# Substitutions in a nanobody against a bacterial toxin

Target, a bacterial toxin: MSRADFTVVLSELAALDLADILQYTLEQWGERQMNLYAAKLNRGVRQLAANPQLGKPREDWFPGCRCFPVEHHLALYAVVEHEVRIARFFHERVDVPRHLP

Starting nanobody, numbered sequentially along its chain like the target: QVQLQESGGGLVQAGGSLRLSCAASGNTSSINLMGWYRQAPGKEREFVAAITRSGRTIYADSVKGRFTISRDNAKNTVYLQMNSLKPEDTAVYYCASLDNFYWGQGTQVTVSS

Predicted structure:
Amino acid sequence: MSRADFTVVLSELAALDLADILQYTLEQWGERQMNLYAAKLNRGVRQLAANPQLGKPREDWFPGCRCFPVEHHLALYAVVEHEVRIARFFHERVDVPRHLP
Amino acid sequence: QVQLQESGGGLVQAGGSLRLSCAASGNTSSINLMGWYRQAPGKEREFVAAITRSGRTIYADSVKGRFTISRDNAKNTVYLQMNSLKPEDTAVYYCASLDNFYWGQGTQVTVSS
Repeated sequence: MSRADFTVVLSELAALDLADILQYTLEQWGERQMNLYAAKLNRGVRQLAANPQLGKPREDWFPGCRCFPVEHHLALYAVVEHEVRIARFFHERVDVPRHLP
Repeated sequence: QVQLQESGGGLVQAGGSLRLSCAASGNTSSINLMGWYRQAPGKEREFVAAITRSGRTIYADSVKGRFTISRDNAKNTVYLQMNSLKPEDTAVYYCASLDNFYWGQGTQVTVSS
């Protein structure tokens, strides 16, 4: 287990966050910039799959929470068994506690 | 543990239509965002379309109005209806689970003039 990449799983909310990010990037900067940004997000997520402890603990946000900056966004996630469960992608300027239940 | 199998590619003349299918199998309960990318010879892979489990869709500008993505959640299958095809649409089309940034093996679409 310790040498195998973790499985990445997005919550429904995280999937919708990602869809919104890609649509916004496409609308503002075009197809090329959207593709480049998606590749950078993918690279960040793969880093987490390889080393889930890279994110900073944020137990104050929710139990088990870690956050990891990727470009202009934060991935909020928890590690459960051999899975990296991404709860949300927030823009880096979002006041995270005000957007959590 | 997720397998993606694309089908429906082929040779079609400009102005024609094709419908691509992508069936997901294995641990599919975690798949919320599926989509299509394409790669033409000598070019970088580029985004085409994506759809969430709830049916929300995103399209690249180059395919808006011509391509339609849809999904059947019960079958874990995503479809790409490609109309008004152009030679510029010639590429290998890859189905993707964007949740895991995982791609299938691809299916060739060739649009002749």

Every structure and binding outcome here is a prediction from a computed model, not a measurement.

## CDR2 and the CDR3 contact near target V45

Round 1 tested Y59I+F101W, and its computed effect on binding was positive compared with the starting design. In CDR3, F101 had packed against target L41, N42 and V45. W101 kept N42 and V45 but exchanged L41 for V8, its larger ring system bridging a target helix and strand. In CDR2, Y59 had grazed target Q23 and L26, whereas I59 grazed only L26. Nearby, binder R56 gained packing on target A19, binder I58 traded target Q23 for L22, and binder S62 gained a backbone hydrogen bond to target E31. This round alone could not divide the credit, and both substitutions were carried forward.

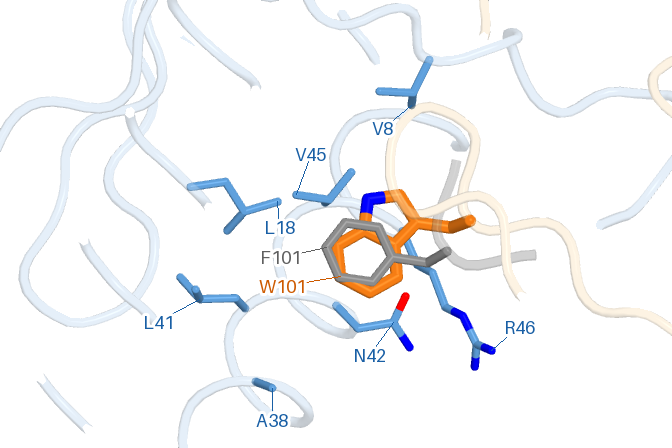
F101W near target V8, L41, N42 and V45, with the old side chain gray, the new one orange and target residues blue. Only one of the repeated predictions is pictured each time, with dashes for its possible hydrogen bonds; some don't hold up in repeat predictions, and the text doesn't count them.

Round 2 introduced T52Q+I59F, and predicted binding moved sharply downward from the best design so far. Both CDR2 positions had been peripheral, T52 brushing target A15, L16 and A19, and I59 brushing target L26. The variant could not be placed reliably on the target. Larger side chains may have crowded the interface, but neither could be blamed individually, and both were dropped.

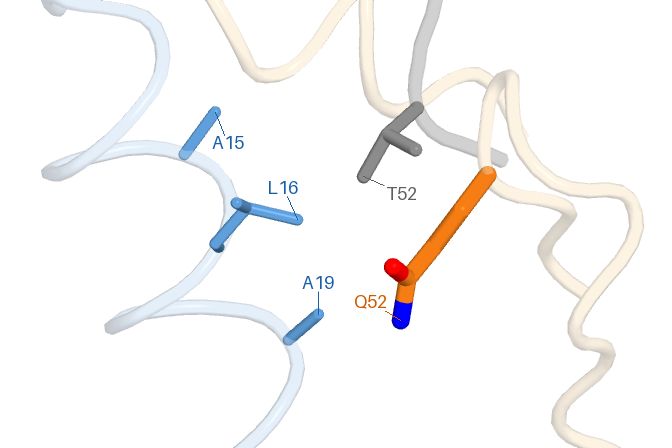
T52Q beside target A15, L16 and A19.

Round 3 made the reversion W101F, whose predicted affinity sank below that of the best design so far. The phenylalanine returned to target L41, N42 and V45 and gave up V8. Binder R56 and I58 also lost their packing on target A19 and L22, respectively. Because I59 stayed in place, this comparison isolated a benefit of tryptophan, which plausibly helped seat CDR2 as well as reaching the strand. W101 was retained.

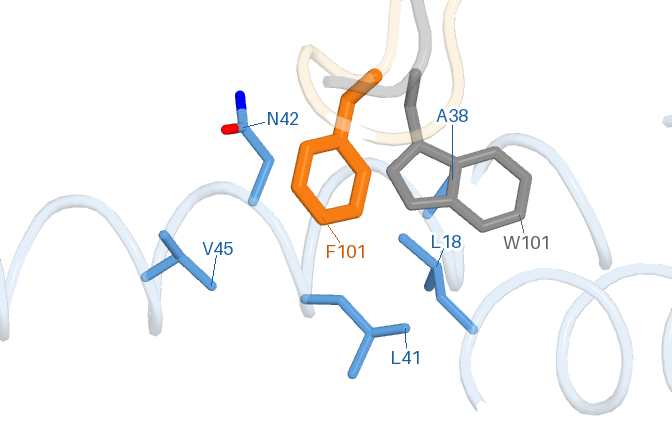
W101F near target L41, N42 and V45, with the old binder laid onto the new pose.

## The helix face around target L18 and D20

Round 4 tried R56L in CDR2, and with it the binder was expected to fall far short of the best design so far. R56 had packed on target A19 and formed a salt bridge with target D20. The leucine variant had no dependable pose. Leucine offers a nonpolar surface but nothing to pair with a carboxylate, so the missing charge was a likely cause.

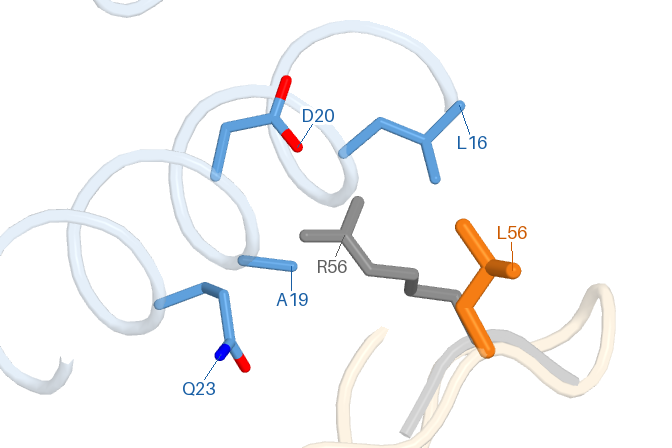
R56L near target A19 and D20, with the variant laid onto the earlier design's pose.

Round 5 combined N32Q+L33E in CDR1, and the computed effect on binding was strongly negative. N32 had only skimmed target E12 and A15, while L33 had packed on target L18. No convincing complex emerged. A glutamate would put a charge against that nonpolar side chain, though the longer glutamine could also have contributed. Neither substitution was kept.

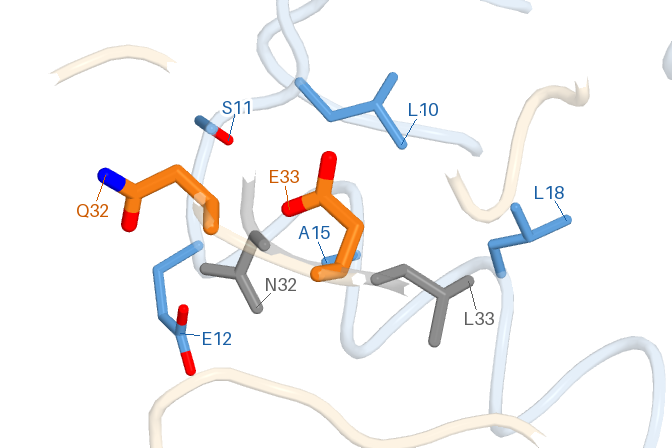
N32Q+L33E near target E12, A15 and L18.

Round 6 tested R56Y, and the direction for predicted binding was downward. Tyrosine packed on target L16 and A19 and hydrogen-bonded to D20, while binder W101 lost its contact with target V8. A neutral hydrogen bond and added packing apparently did not make up for arginine's salt bridge, so R56 stayed.

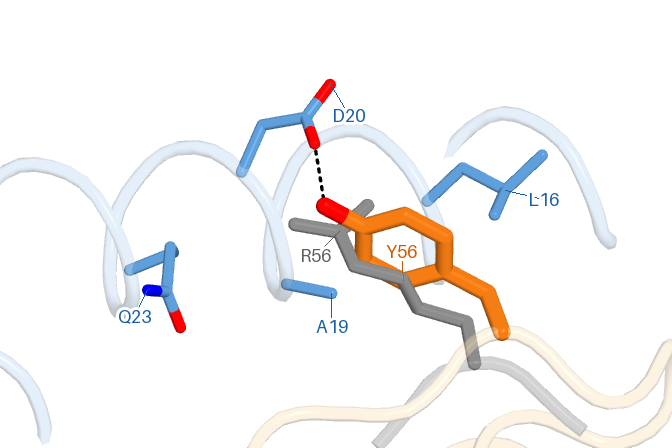
R56Y beside target L16, A19 and D20.

Round 7 tried R56H, and this variant's modelled affinity also fell below that of the best design so far. Its position on the target was uncertain, leaving no contacts to compare. Histidine is shorter than arginine and mostly uncharged at neutral pH, which would make it a poorer partner for target D20.

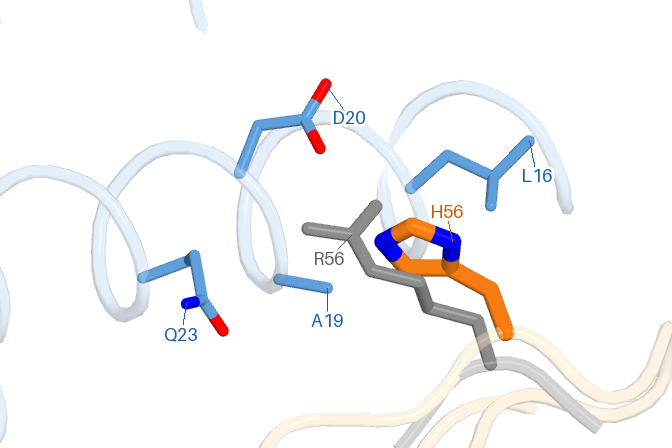
R56H near target L16, A19 and D20.

Round 8 introduced T52I, which was predicted to leave the binder underperforming the best design so far. Isoleucine packed on target A15 and L16, which threonine had only brushed. However, binder R56 lost its packing on target A19, and binder I58 lost target L22. The extra bulk may have improved its own contacts at the expense of the rest of CDR2, and T52 was kept.

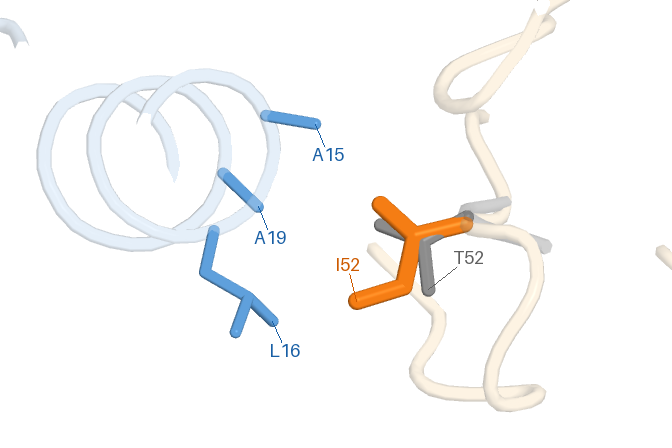
T52I beside target A15, L16 and A19.

Round 9 tested L33R, and the computed result was strongly negative for binding. In place of a complex with L33 resting on target L18, the model gave no trustworthy arrangement. Together with the earlier glutamate variant, this suggested that the nonpolar patch suited a compact hydrocarbon side chain better than a charge of either sign.

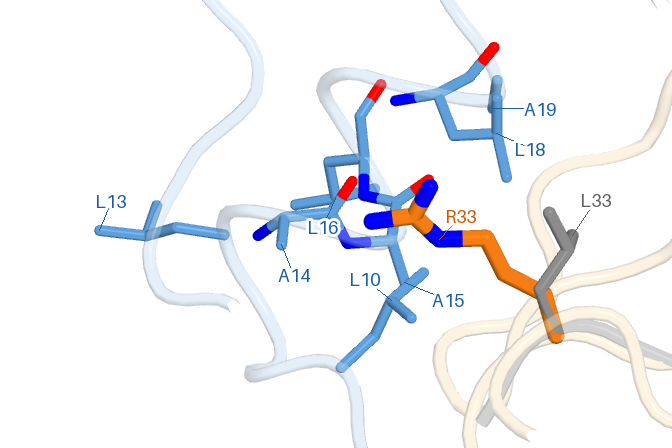
L33R near target A15, L18 and A19, with the variant laid onto the earlier design's pose.

Round 10 tried R56W, and predicted binding went steeply downward. The variant did not settle into a clear binding mode. Tryptophan, useful at binder position 101, here replaced a flexible, charged partner for target D20 with a rigid, neutral ring system. The value of a large aromatic evidently depended on what it faced.

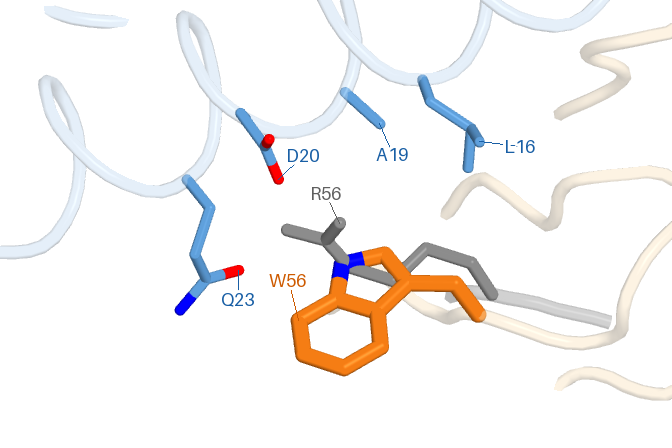
R56W near target L16, A19 and D20.

Round 11 paired I59L+L98Y, and the variant's expected affinity dropped below that of the best design so far. I59 had lightly touched target L26, and L98 in CDR3 had packed on target L18. The new complex was too uncertain to interpret. Tyrosine may have been too large beside L18, but its effect could not be separated from that of I59L. Both were set aside.

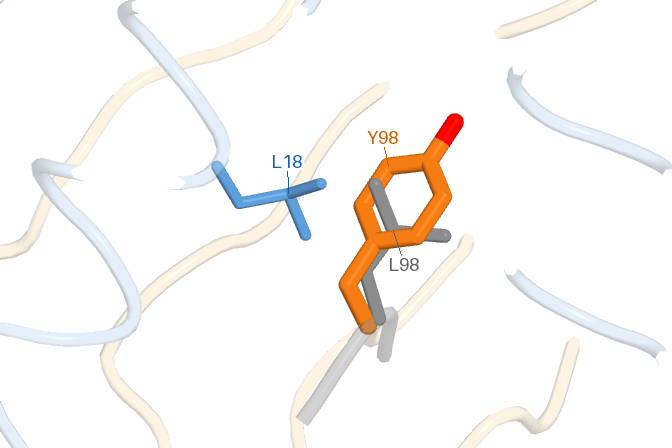
L98Y beside target L18.

Round 12 tested I58M in CDR2, and with it the binder was predicted to trail the best design so far. Methionine preserved isoleucine's packing on target A19 and L22 and added Q23, but binder R56 lost its packing on target A19. That loss, or the cost of ordering a more flexible side chain, may have outweighed the wider reach. I58 was retained.

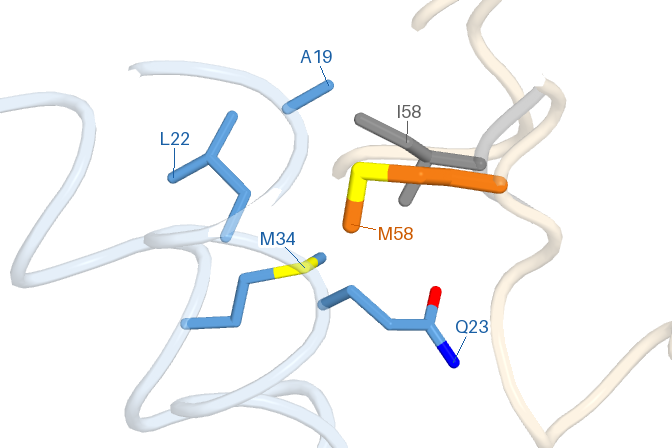
I58M beside target A19, L22 and Q23.

## The CDR1 edge

Round 13 introduced N27Y, and its computed effect on binding was strongly positive. N27 had made only glancing contact with target E83, and Y27 had no consistent target contact at all. The differences lay elsewhere: binder L33 gained packing on target A15 and A19, binder R53 formed a salt bridge with target E12, and binder D61 lost its packing on target L26. Tyrosine may have altered how CDR1 sat, but its own contacts did not explain the gain. The variant became the best design so far.

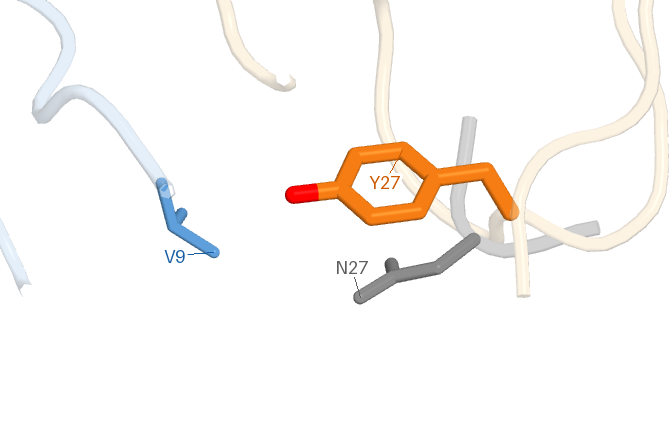
N27Y near target V9, with the old binder laid onto the new pose.

## CDR3 between the target helices

Round 14 added D99Y, and predicted binding moved upward. D99 had made a backbone-to-backbone hydrogen bond with target L10. Y99 instead packed on target L18, L41, N42 and V45, a largely nonpolar surface spanning two helices that should suit an aromatic ring better than a carboxylate.

The pose shifted too. Binder Y27 gained a hydrogen bond to target E83, and binder N32 and T52 gained hydrogen bonds to target E12. Meanwhile, N32 lost its packing on E12, and binder L33 lost target A15 and A19. The improvement may therefore have reflected both the ring and the new seating. Y99 was carried forward with I59, W101 and Y27.

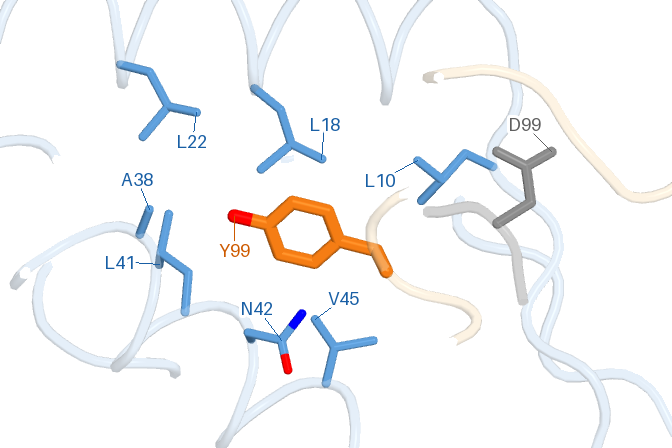
D99Y near target L10, L18, L41, N42 and V45, with the old binder laid onto the new pose.

Round 15 tried Y99Q, whose predicted affinity sank far below that of the best design so far. Glutamine packed on target L10 and gave up tyrosine's contacts across the helices. Binder T52 lost its hydrogen bond to target E12, and binder D61 lost both its packing on target L26 and a like-charge approach to target E31. Since glutamine is neutral too, tyrosine's advantage probably came from its ring filling the site, beyond simply removing aspartate's charge.

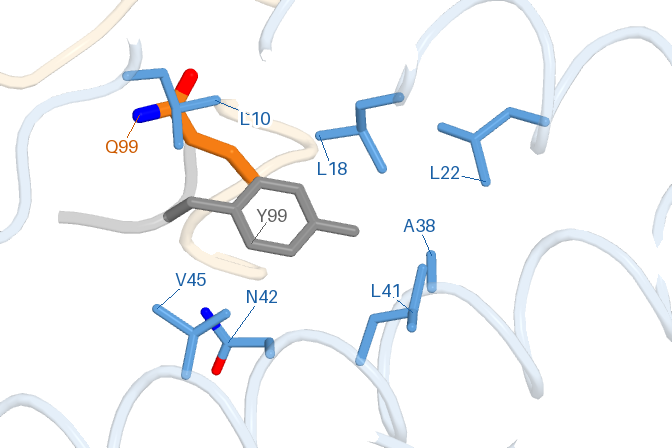
Y99Q near target L10, L18, L41, N42 and V45.

## CDR1 and CDR2 along target A15 to D20

Round 16 tested L33Y, and a binder carrying it was expected to do far worse than the best design so far. L33 had still been packing on target L18, whereas the tyrosine variant yielded no reliable pose. With both charged and aromatic replacements faring poorly, this position seemed to need leucine's modest size as well as its nonpolar character.

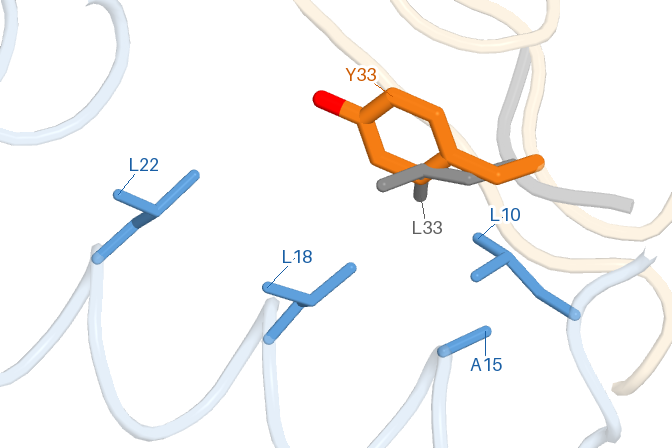
L33Y near target A15, L18 and L22, with the variant laid onto the earlier design's pose.

Round 17 tried R56T, and the computed outcome was strongly negative for binding. R56 had been lying against target L16 and A19 while pairing with D20, and the threonine variant could not be positioned with confidence. Threonine is short and uncharged, so it probably could do neither job. Every replacement tried here had removed arginine's positive charge, and every one had lowered predicted binding.

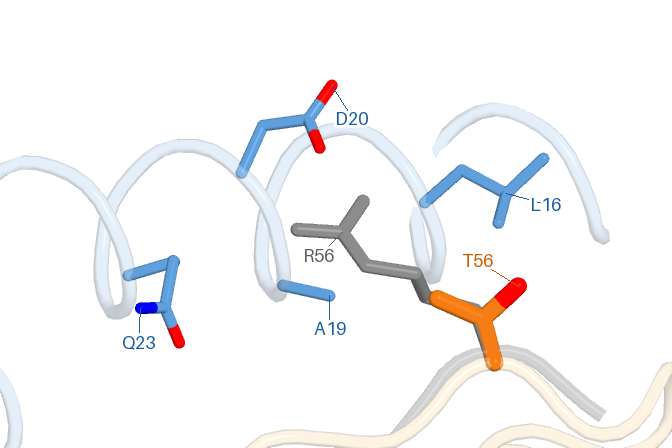
R56T near target L16, A19 and D20.

## What the target wants from a binder

The best design overall came from round 14 and carried N27Y+Y59I+D99Y+F101W. It was predicted to bind far better than the starting nanobody, with a confidently modelled interface.

Its sequence: QVQLQESGGGLVQAGGSLRLSCAASGYTSSINLMGWYRQAPGKEREFVAAITRSGRTIIADSVKGRFTISRDNAKNTVYLQMNSLKPEDTAVYYCASLYNWYWGQGTQVTVSS

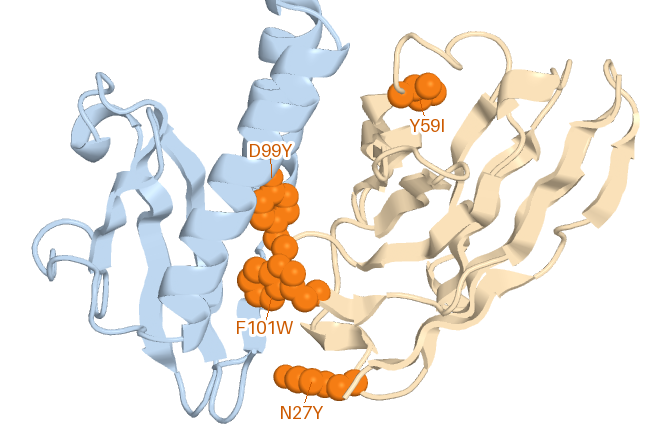
The whole final complex, with the target pale blue, the binder pale orange and the side chains that differ from the start as orange spheres.

The predictions favored large aromatics at two CDR3 positions. Y99 covered target L18, L41, N42 and V45, while W101 extended across target V8, N42, V45, R46 and A49 and hydrogen-bonded to N42. They also favored tyrosine at binder position 27, which ended up packing against and hydrogen-bonding to target E83, although its benefit appeared before those contacts did.

Along the target helix bearing L18, the models preferred compact nonpolar side chains, with binder L33 on target L18 and binder I58 on target A19 and L22. The acidic residues at its edges took polar partners: binder R56 supplied the salt bridge to target D20, and binder N32, T52 and S54 hydrogen-bonded to target E12. I59 was carried along, but its contribution was never isolated.

The predictions argued against a neutral residue at binder position 56, charge or aromatic bulk at 33, a larger side chain at 52, methionine at 58, aspartate or glutamine at 99, and the smaller phenylalanine at 101. Extra local packing was not enough in itself, and several substitutions that added it lowered predicted binding while disturbing contacts elsewhere.